# Helical minibinder variants against F(420)H(2) dehydrogenase subunit C

The site on F(420)H(2) dehydrogenase subunit C posed a problem of mixed chemistry. Aromatic rings and leucines lay among carboxylates, histidines and serines, so a binder had to cover nonpolar surface without leaving polar groups cut off from both water and a partner.

The target sequence: MMSSDTEAKTETKPAAKPAAKPAAKPVELPAFEKSISDKVVEKFGDKVEVEFVKENRVGIKAKREDVHDVAEFIRDGLNYDHVESVSGVDYPQDKEIEVVYHIGSYSDSSLAKQILVLSTRAQREENPLPGKDATKLPSLRDIFYSVEFHEREVFEMFGVYFNGHPDNRRLLLPEDWADLPPLRKDFAIKGR

The starting design, an 86-residue minibinder with four helices: SRIELRRKLRGERLFALDFIYSRIFRRLYDYLRPLKTPEEKKRRYRKIYRKYSERFRRFARRWGLDPSVVDILFESAYEKVVRILQ

Modelled complex:
């Protein structure tokens, strides 16, 4: 008489408890991306910092004196052989400028969805003298051919001089280039 | 494809091709990353293309590239960004 009650099985609006169901299991990093960051840490130890490990994206930070060696391993040891993007970021309170390389692969199909984000920082001068002050990084142009104009853009927009770059001068970007304001509003390279 | 175009170019034209791609990629990545659905991403992509494609074509011509390469670069960057973000 009372056993045909199937409503108890239908729509249960789970009442979320205060001891919420956080991911009830430990947070696990994606295994493939974790293996990539582990290889970098195994090679470089405390010369690198793993900034994030997310699906399809691994973030690695290196000091400027180490970044060229790290980039070479990323290419030769991990098969990330193409830079998709280079960005500068201004941190005036830290007195630093960050350069970020988004690195993918053309040659390794297992990396087709992967981006390795390699970042490093240079000192930021309050009164910049590009090429003549301490705002310098090693160029990655001899590792990743495609960054030649990207590093010139960073030089033009942020005043970061890239040691070893074959043509370390302004790109002379037009004012309507991409509608991005200069990220360092107190800076412009004088001249040509 | 972009890879095929790159193989045929040398010197400053190759550098310009990669640079235009990078600027398209960065803009798409930044603007599409916060969006939740493919439909939202495609709508935003079309807006970005409409707003910027002619500026990139002018840059391409300045460096001796056929401006039609910009469409190939937009398509390639969009495909890559969507794959990374899915």
């Amino acid at each position: 008489m009372m056993s045909s009650d199937t409503e108890a099985k239908t729509e249960t609006k789970p009442a979320a408890k205060p001891a919420a169901k956080p991911a009830a299991k430990p947070v696990e990093l994606p295994a493939f991306e974790k293996s990539i960051s582990d290889k970098v840490v195994e090679k470089f130890g405390d010369k690198v910092e793993v900034e994030f490990v997310k699906e399809n994206r691994v973030g690695i930070k290196a000091k400027r004196e180490d970044v060229h060696d790290v980039a070479e391993f990323i290419r030769d040891g991990l098969n990330y052989d193409h830079v998709e993007s280079v960005s500068g970021v201004d941190y005036p309170q830290d007195k630093e400028i960050e350069v970020v390389y988004h690195i993918g692969s053309y040659s390794d199909s297992s990396l087709a969805k992967q981006i390795l984000v390699l970042s490093t920082r240079a000192q930021r001068e309050e009164n910049p003298l590009p090429g003549k002050d301490a705002t310098k990084l090693p160029s990655l142009r001899d590792i990743f051919y495609s960054v030649e104009f990207h590093e010139r853009e960073v030089f033009e927009m942020f005043g970061v001089y890239f040691n070893g770059h074959p043509d370390n001068r302004r790109l002379l970007l037009p004012e309507d280039w991409a509608d991005l304001p200069p990220l360092r509003k107190d800076f412009a390279i004088k001249g040509r | 494809s972009r890879i095929e175009l790159r193989r045929k170019l040398r010197g400053e034209r190759l550098f310009a091709l990669d640079f235009i791609y990078s600027r398209i990629f960065r803009r798409l990545y930044d603007y599409l990353r916060p969006l939740k659905t493919p439909e939202e991403k495609k709508r935003r992509y079309r807006k970005i293309y409409r707003k910027y494609s002619e500026r990139f074509r002018r840059f391409a011509r300045r460096w001796g590239l056929d401006p039609s390469v910009v469409d190939i670069l937009f398509e390639s960057a969009y495909e890559k960004v969507v794959r990374i973000l899915q």

Every structure and binding outcome here came from computation, and none was measured.

In the starting model, the binder's second helix ran across the target's Phe149 and His150 to a strand bearing Glu84 and Ser85. The third helix met the target loop around Trp177, while the first and fourth reached target Tyr106 and Lys113, respectively. Each mutant was made from, and compared with, the current lead, initially the starting design.

## Phenylalanine 15 to proline

The phenylalanine 15 to proline mutant was predicted to bind worse and was set aside. The ring had rested against target Tyr145, Glu148 and Phe149, whereas the mutant could not be placed reliably. Proline lacks a backbone amide hydrogen and probably distorted the second helix.

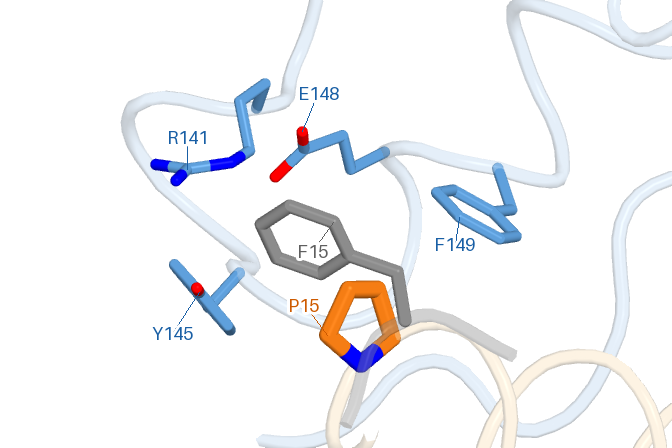
Phenylalanine 15 (gray) to proline (orange), with target Tyr145, Glu148 and Phe149 in blue. Throughout, dashed lines are the polar contacts of just the one model drawn; the discussion ignores those that don't recur across predictions.

## Tryptophan 63 to tyrosine

Against the current lead, tryptophan 63 to tyrosine gave weaker modelled binding and was dropped. The indole had reached from the third helix to target Phe149. No dependable complex emerged with tyrosine, whose smaller, hydroxyl-bearing ring may have covered that nonpolar patch poorly.

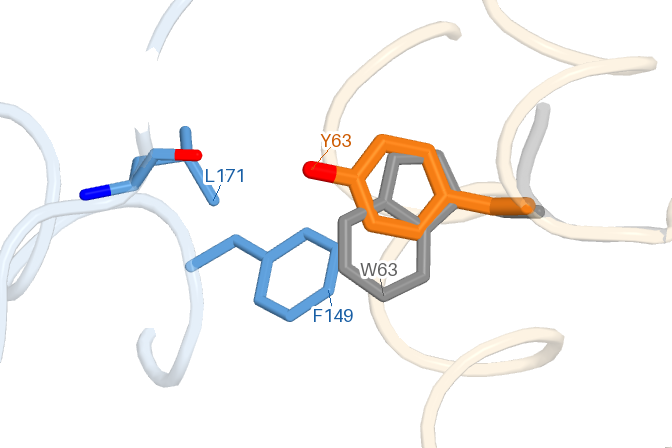
Tryptophan 63 to tyrosine, beside target Phe149 and Leu171.

## Phenylalanine 59 to glutamate

Phenylalanine 59 to glutamate yielded a binder expected to grip about as firmly, and the lead stood. This third-helix position lost its contact with target Trp177, as did binder Phe19. Binder Arg23 and Arg26 also lost their bonds to target Glu153 and Ser87, respectively. The contacts did not explain why these losses were tolerated.

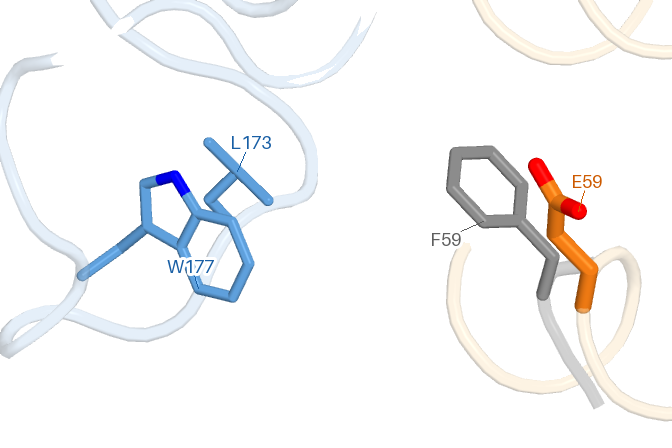
Phenylalanine 59 to glutamate, near target Leu173 and Trp177.

## Alanine 16 to asparagine

The alanine 16 to asparagine mutant was expected to show weaker binding and was not kept. Alanine's methyl group, on the second helix, had sat against target Phe149. The mutant's placement was uncertain, but a larger, polar amide plausibly fitted badly so close to the ring.

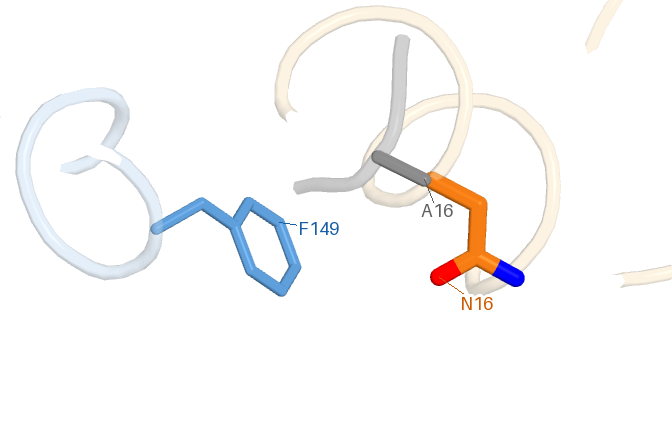
Alanine 16 to asparagine, beside target Phe149.

## Phenylalanine 15 to asparagine

Changing phenylalanine 15 to asparagine left predicted binding much as it was, so phenylalanine stayed. Asparagine lost target Tyr145 but remained against Glu148 and Phe149, adding a hydrogen bond to the glutamate. That bond may have compensated for the missing aromatic surface.

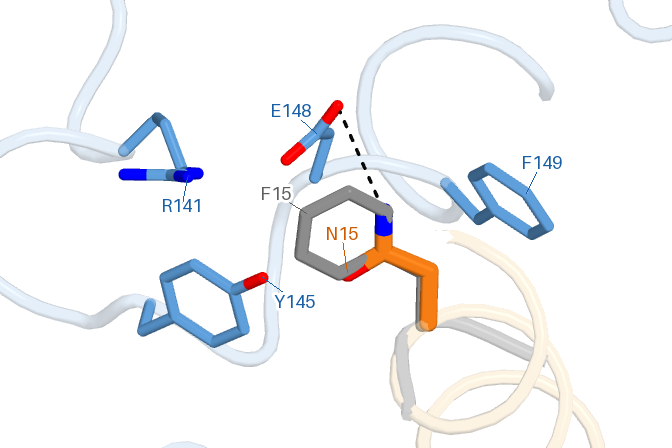
Phenylalanine 15 to asparagine, with target Tyr145, Glu148 and Phe149.

## Phenylalanine 19 to glutamate and isoleucine 84 to histidine

Together, phenylalanine 19 to glutamate and isoleucine 84 to histidine were predicted to make a far poorer binder, and both were discarded. From the second helix, Phe19 had nestled among target Phe149, His150, Glu153, Leu171, Leu173 and Trp177. From the fourth, Ile84 had lain against target Arg57 and Ile115, its backbone bonded to Asn56.

The mutant had no credible bound arrangement. Burying a carboxylate beside target Glu153 was a likely penalty, although neither mutation was tested alone.

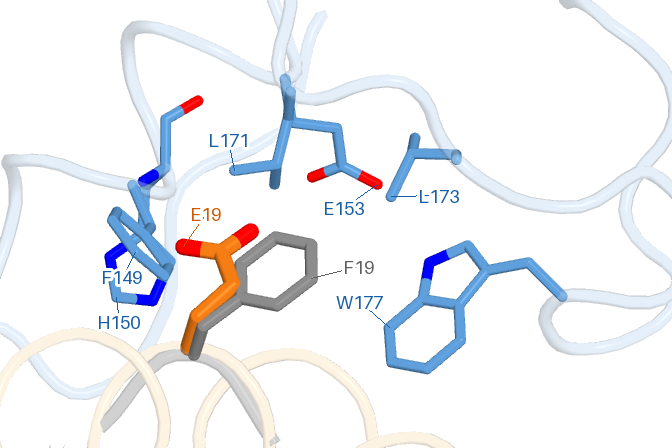
Phenylalanine 19 to glutamate, laid onto the earlier design's pose among target Phe149, His150, Glu153 and Trp177.

## Arginine 83 to glycine

The arginine 83 to glycine mutant was predicted to bind better and became the current lead. Arginine, on the fourth helix, had pressed against target Lys113, while glycine only grazed that lysine and Asn56. Binder Ser22 also gained contact with target Ser85 and a hydrogen bond to the Val86 backbone. Removing one of two neighbouring positive charges may have relieved repulsion.

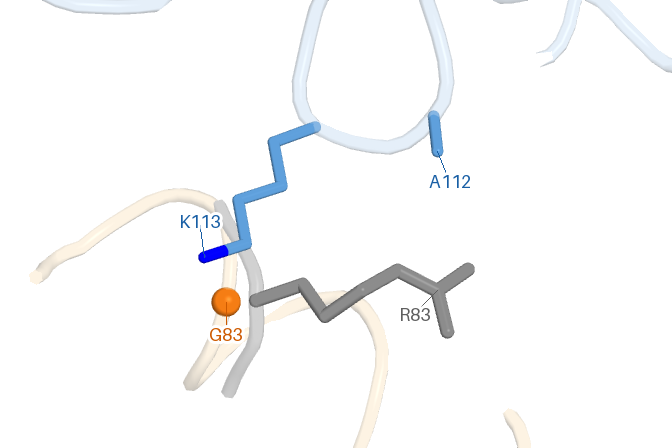
Arginine 83 to glycine, near target Ala112 and Lys113.

## Phenylalanine 59 to arginine

Compared with the new lead, phenylalanine 59 to arginine gave weaker computed binding and was dropped. Arginine lost target Trp177 and found no lasting partner. Binder Arg58 lost its salt bridge to target Asp176, and binder Arg62 its bond to the target's Leu171 backbone. Since glutamate had been tolerated in the earlier lead, crowding positive charges on this helix seemed a likelier cause than losing the ring.

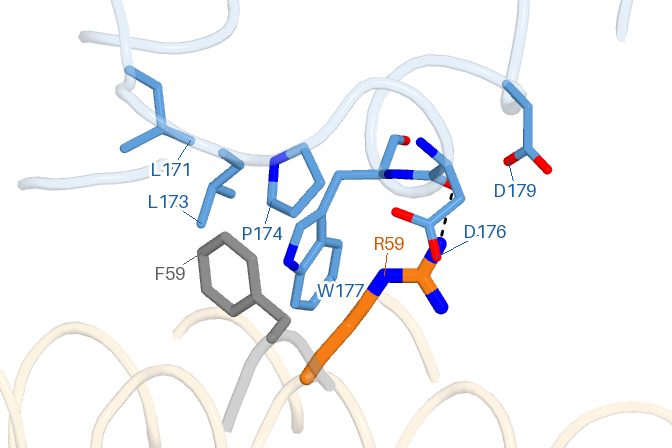
Phenylalanine 59 to arginine, with target Leu171, Asp176 and Trp177.

## Arginine 6 to phenylalanine and lysine 47 to asparagine

Arginine 6 to phenylalanine with lysine 47 to asparagine yielded a binder expected to hold less firmly, and neither was kept. Position 6, on the first helix, still touched target Tyr106, while position 47, on the third, had no consistent contact in either form. Binder Arg2 lost its bonds to target His82 and Glu84, which perhaps outweighed gains such as a hydrogen bond from binder Asp18 to that histidine. The mutations' effects could not be separated.

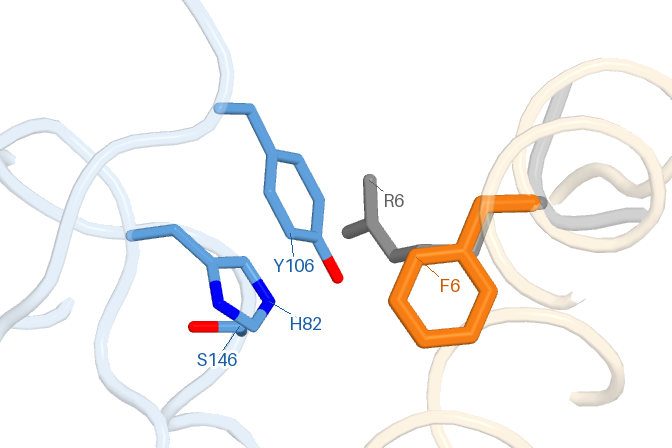
Arginine 6 to phenylalanine, near target His82, Tyr106 and Ser146.

## Tyrosine 21 to lysine

The tyrosine 21 to lysine mutant was expected to show far weaker binding, leaving the lead unchanged. This second-helix tyrosine had both lain against target Glu84 and hydrogen-bonded to it. Lysine offered a complementary charge, yet no reliable complex resulted, suggesting that charge could not replace the ring's shape and positioned hydroxyl.

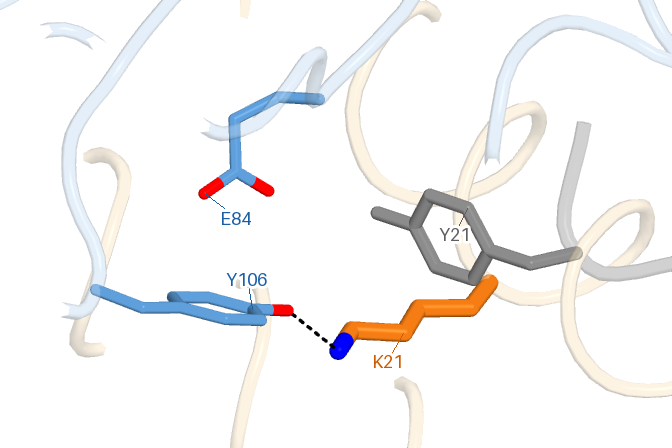
Tyrosine 21 to lysine, beside target Glu84 and Tyr106.

## Arginine 55 to asparagine

Changing arginine 55 to asparagine left modelled binding about the same and was not carried forward. In the current lead, this third-helix arginine only brushed target Asp176, Asp179 and Leu180. Asparagine was similarly marginal beside target Asp176 and Ala178, so there was probably little to lose.

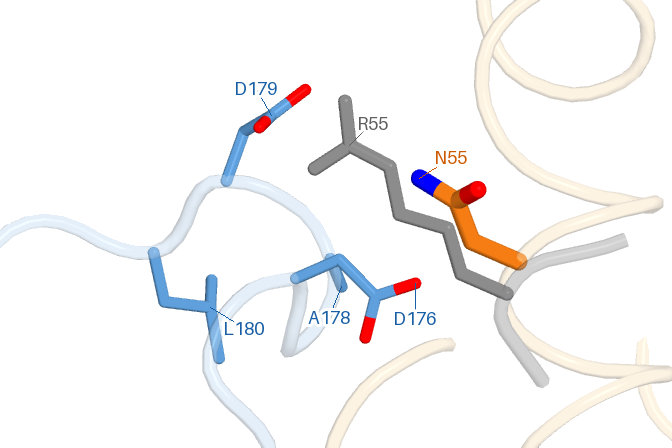
Arginine 55 to asparagine, near target Asp176, Ala178 and Asp179.

## Serine 22 to glycine

Serine 22 to glycine was predicted to make a far better binder, which became the current lead. Serine, in the second helix, had contacted target Ser85 and His150 and hydrogen-bonded to His150 and the Val86 backbone. Glycine instead bonded through its own backbone to target Ser85. Binder Phe25 gained contact with target Ile115, and binder Arg55 with target Asp176, though binder Arg26 lost a hydrogen bond to target His102.

Glycine usually costs a helix some stability. Here, removing the side chain may have more than repaid that cost by letting the helix settle closer to the target strand.

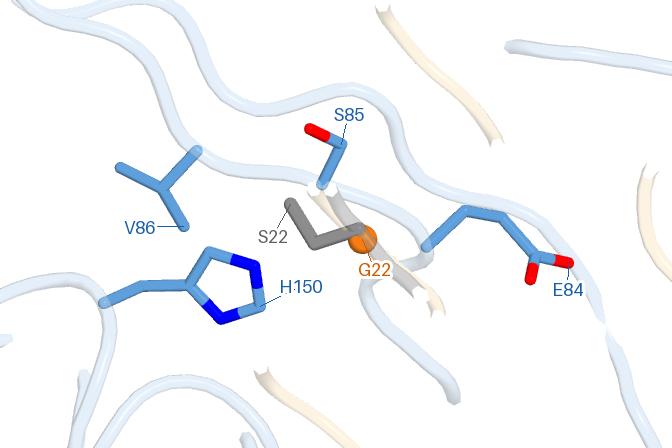
Serine 22 to glycine, with target Ser85, Val86 and His150.

## Phenylalanine 15 to isoleucine

The phenylalanine 15 to isoleucine mutant was computed to bind worse and was set aside. Isoleucine kept target Glu148 and Phe149 but lost Tyr145, and binder Glu12 no longer touched target Phe149. Unlike asparagine, it offered no hydrogen bond in exchange for the ring, which may explain the difference.

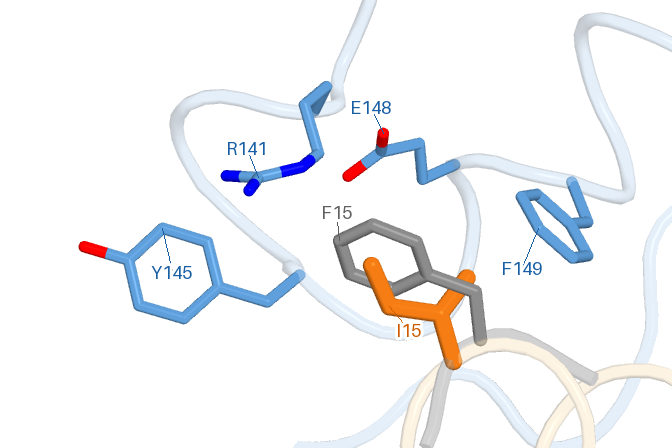
Phenylalanine 15 to isoleucine, with target Tyr145, Glu148 and Phe149.

## Glutamine 86 to glutamate

The glutamine 86 to glutamate mutant and the current lead were predicted to bind about equally, so glutamine stayed. This terminal residue had touched target Lys113. Glutamate formed no persistent contact despite its opposite charge, perhaps because the chain end was mobile.

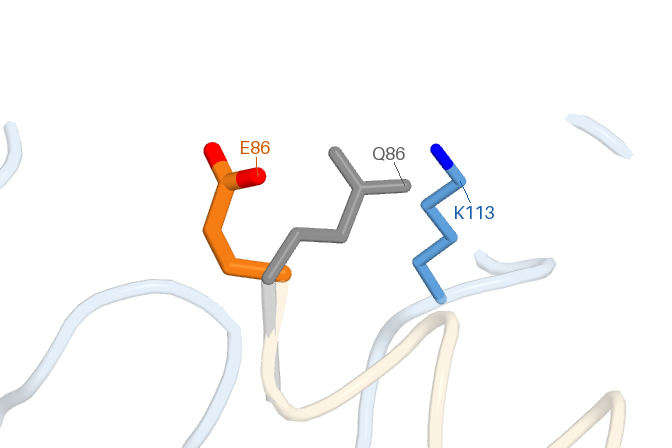
Glutamine 86 to glutamate, near target Lys113.

## Tyrosine 52 to methionine

Tyrosine 52 to methionine yielded a similar modelled grip and was not adopted. Both side chains reached from the third helix to target Leu180, suggesting that this contact did not require a ring or hydroxyl.

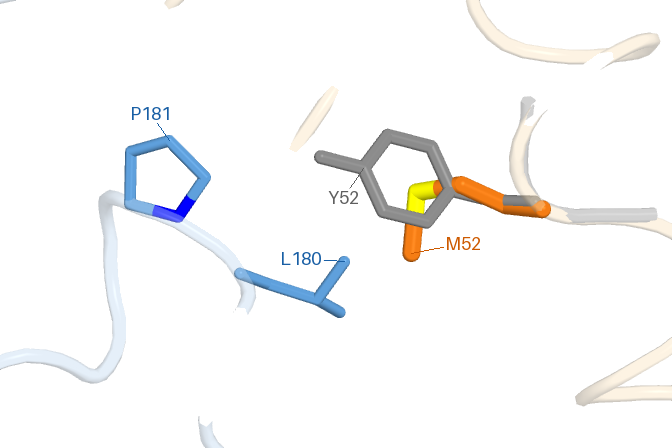
Tyrosine 52 to methionine, beside target Leu180 and Pro181.

## Arginine 26 to methionine and glutamine 86 to serine

Arginine 26 to methionine with glutamine 86 to serine was expected to bind on par with the lead, which stood. On the second helix, methionine kept arginine's contact with target His102 and exchanged a hydrogen bond to Ser87 for contact with Ser85. The terminal serine only skimmed target Asn56 and Lys113, where glutamine had rested against the lysine. Either both effects were small or they cancelled.

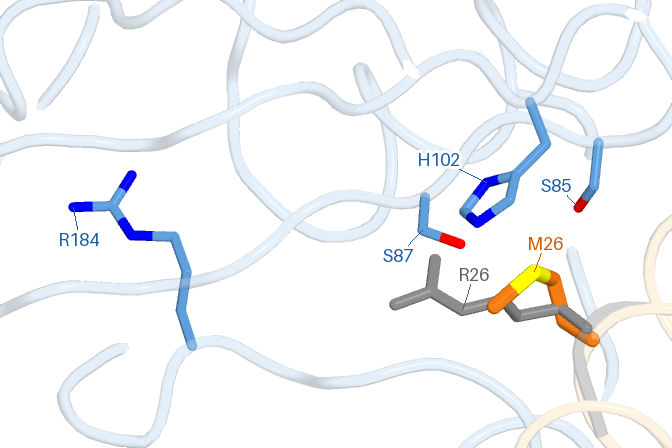
Arginine 26 to methionine, with target Ser85, Ser87 and His102.

## Phenylalanine 56 to tyrosine

Changing phenylalanine 56 to tyrosine left predicted binding essentially unchanged, and phenylalanine was retained. Either ring on the third helix met target Trp177. The hydroxyl appeared to be accommodated, although binder Tyr52 lost contact with target Leu180.

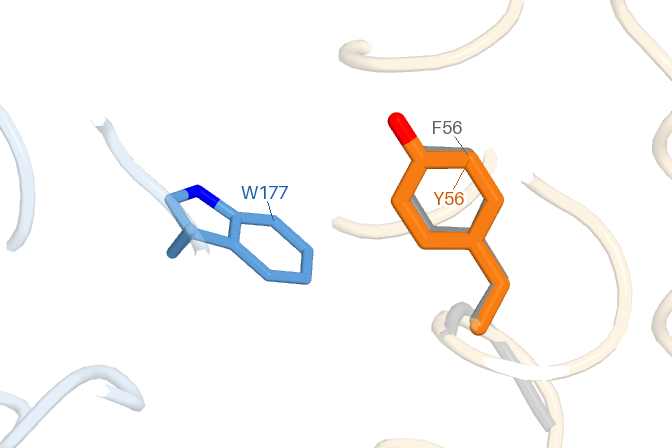
Phenylalanine 56 to tyrosine, beside target Trp177.

## Arginine 2 to tyrosine and arginine 23 to lysine

Arginine 2 to tyrosine with arginine 23 to lysine was predicted to make a better binder, and both entered the lead. On the first helix, Arg2 had formed a salt bridge with target Glu84 and a hydrogen bond with Tyr106. Tyrosine instead lay against target His82 and hydrogen-bonded to it. On the second helix, Lys23 preserved arginine's salt bridge to target Glu153 and contact with Trp177.

Binder Arg6 shifted from target Tyr106 to His82, binder Tyr21 gained a hydrogen bond to target Tyr106, and binder Tyr29 reached target Arg192. The rearrangement around His82 may have helped, but neither mutation could be credited alone.

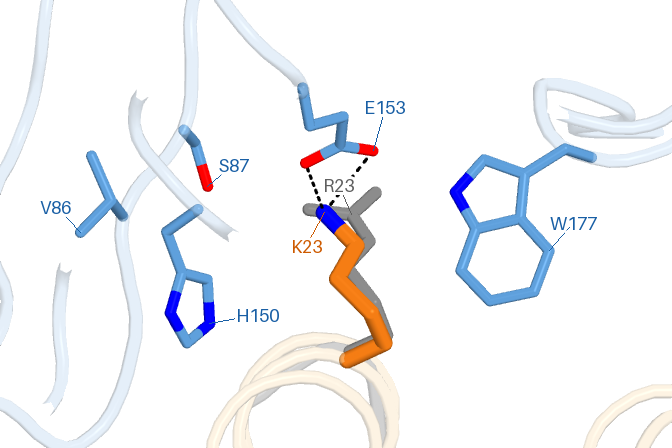
Arginine 23 to lysine, with target His150, Glu153 and Trp177.

## The final design and what the target favored

The best design overall combined arginine 2 to tyrosine, serine 22 to glycine, arginine 23 to lysine and arginine 83 to glycine. It was predicted to bind far better than the start, with a confidently modelled interface.

The final sequence: SYIELRRKLRGERLFALDFIYGKIFRRLYDYLRPLKTPEEKKRRYRKIYRKYSERFRRFARRWGLDPSVVDILFESAYEKVVGILQ

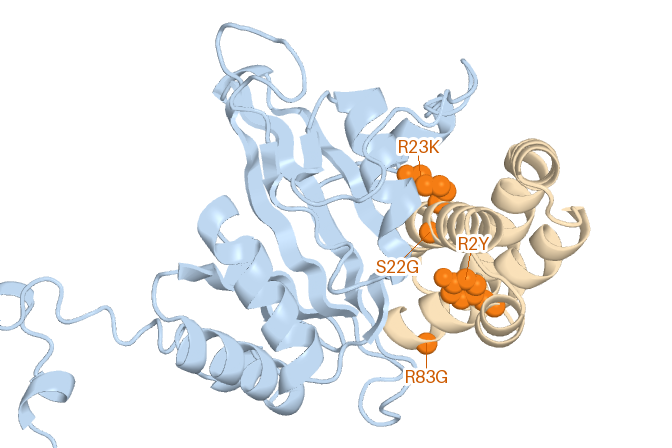
The final complex, with the target pale blue, the binder pale orange and side chains that differ from the start as orange spheres.

The predictions favored an interface carried by the binder's second helix, with aromatic residues interspersed among very small ones. Phe19 filled the pocket between target Phe149 and Trp177, though it was never changed alone, and binder Tyr21 covered target Glu84. Alanine suited position 16, and glycine at 22 gave the largest predicted gain. Position 15 accepted phenylalanine or a hydrogen-bonding asparagine.

Around that helix, the models favored tryptophan at binder position 63, glycine over arginine at 83, and tyrosine at 2 paired with lysine at 23, which kept a positive charge beside target Glu153. Binder positions 26, 52, 55, 56 and 86 tolerated the replacements tried.

The predictions argued against proline or isoleucine at 15, asparagine at 16, lysine at 21, arginine at 59 and tyrosine at 63. They also disfavored pairing glutamate at 19 with histidine at 84, or phenylalanine at 6 with asparagine at 47. Despite the site's many carboxylates, trading a ring for a positive charge lowered predicted binding wherever it was tried, so close fit appeared to matter more than added charge.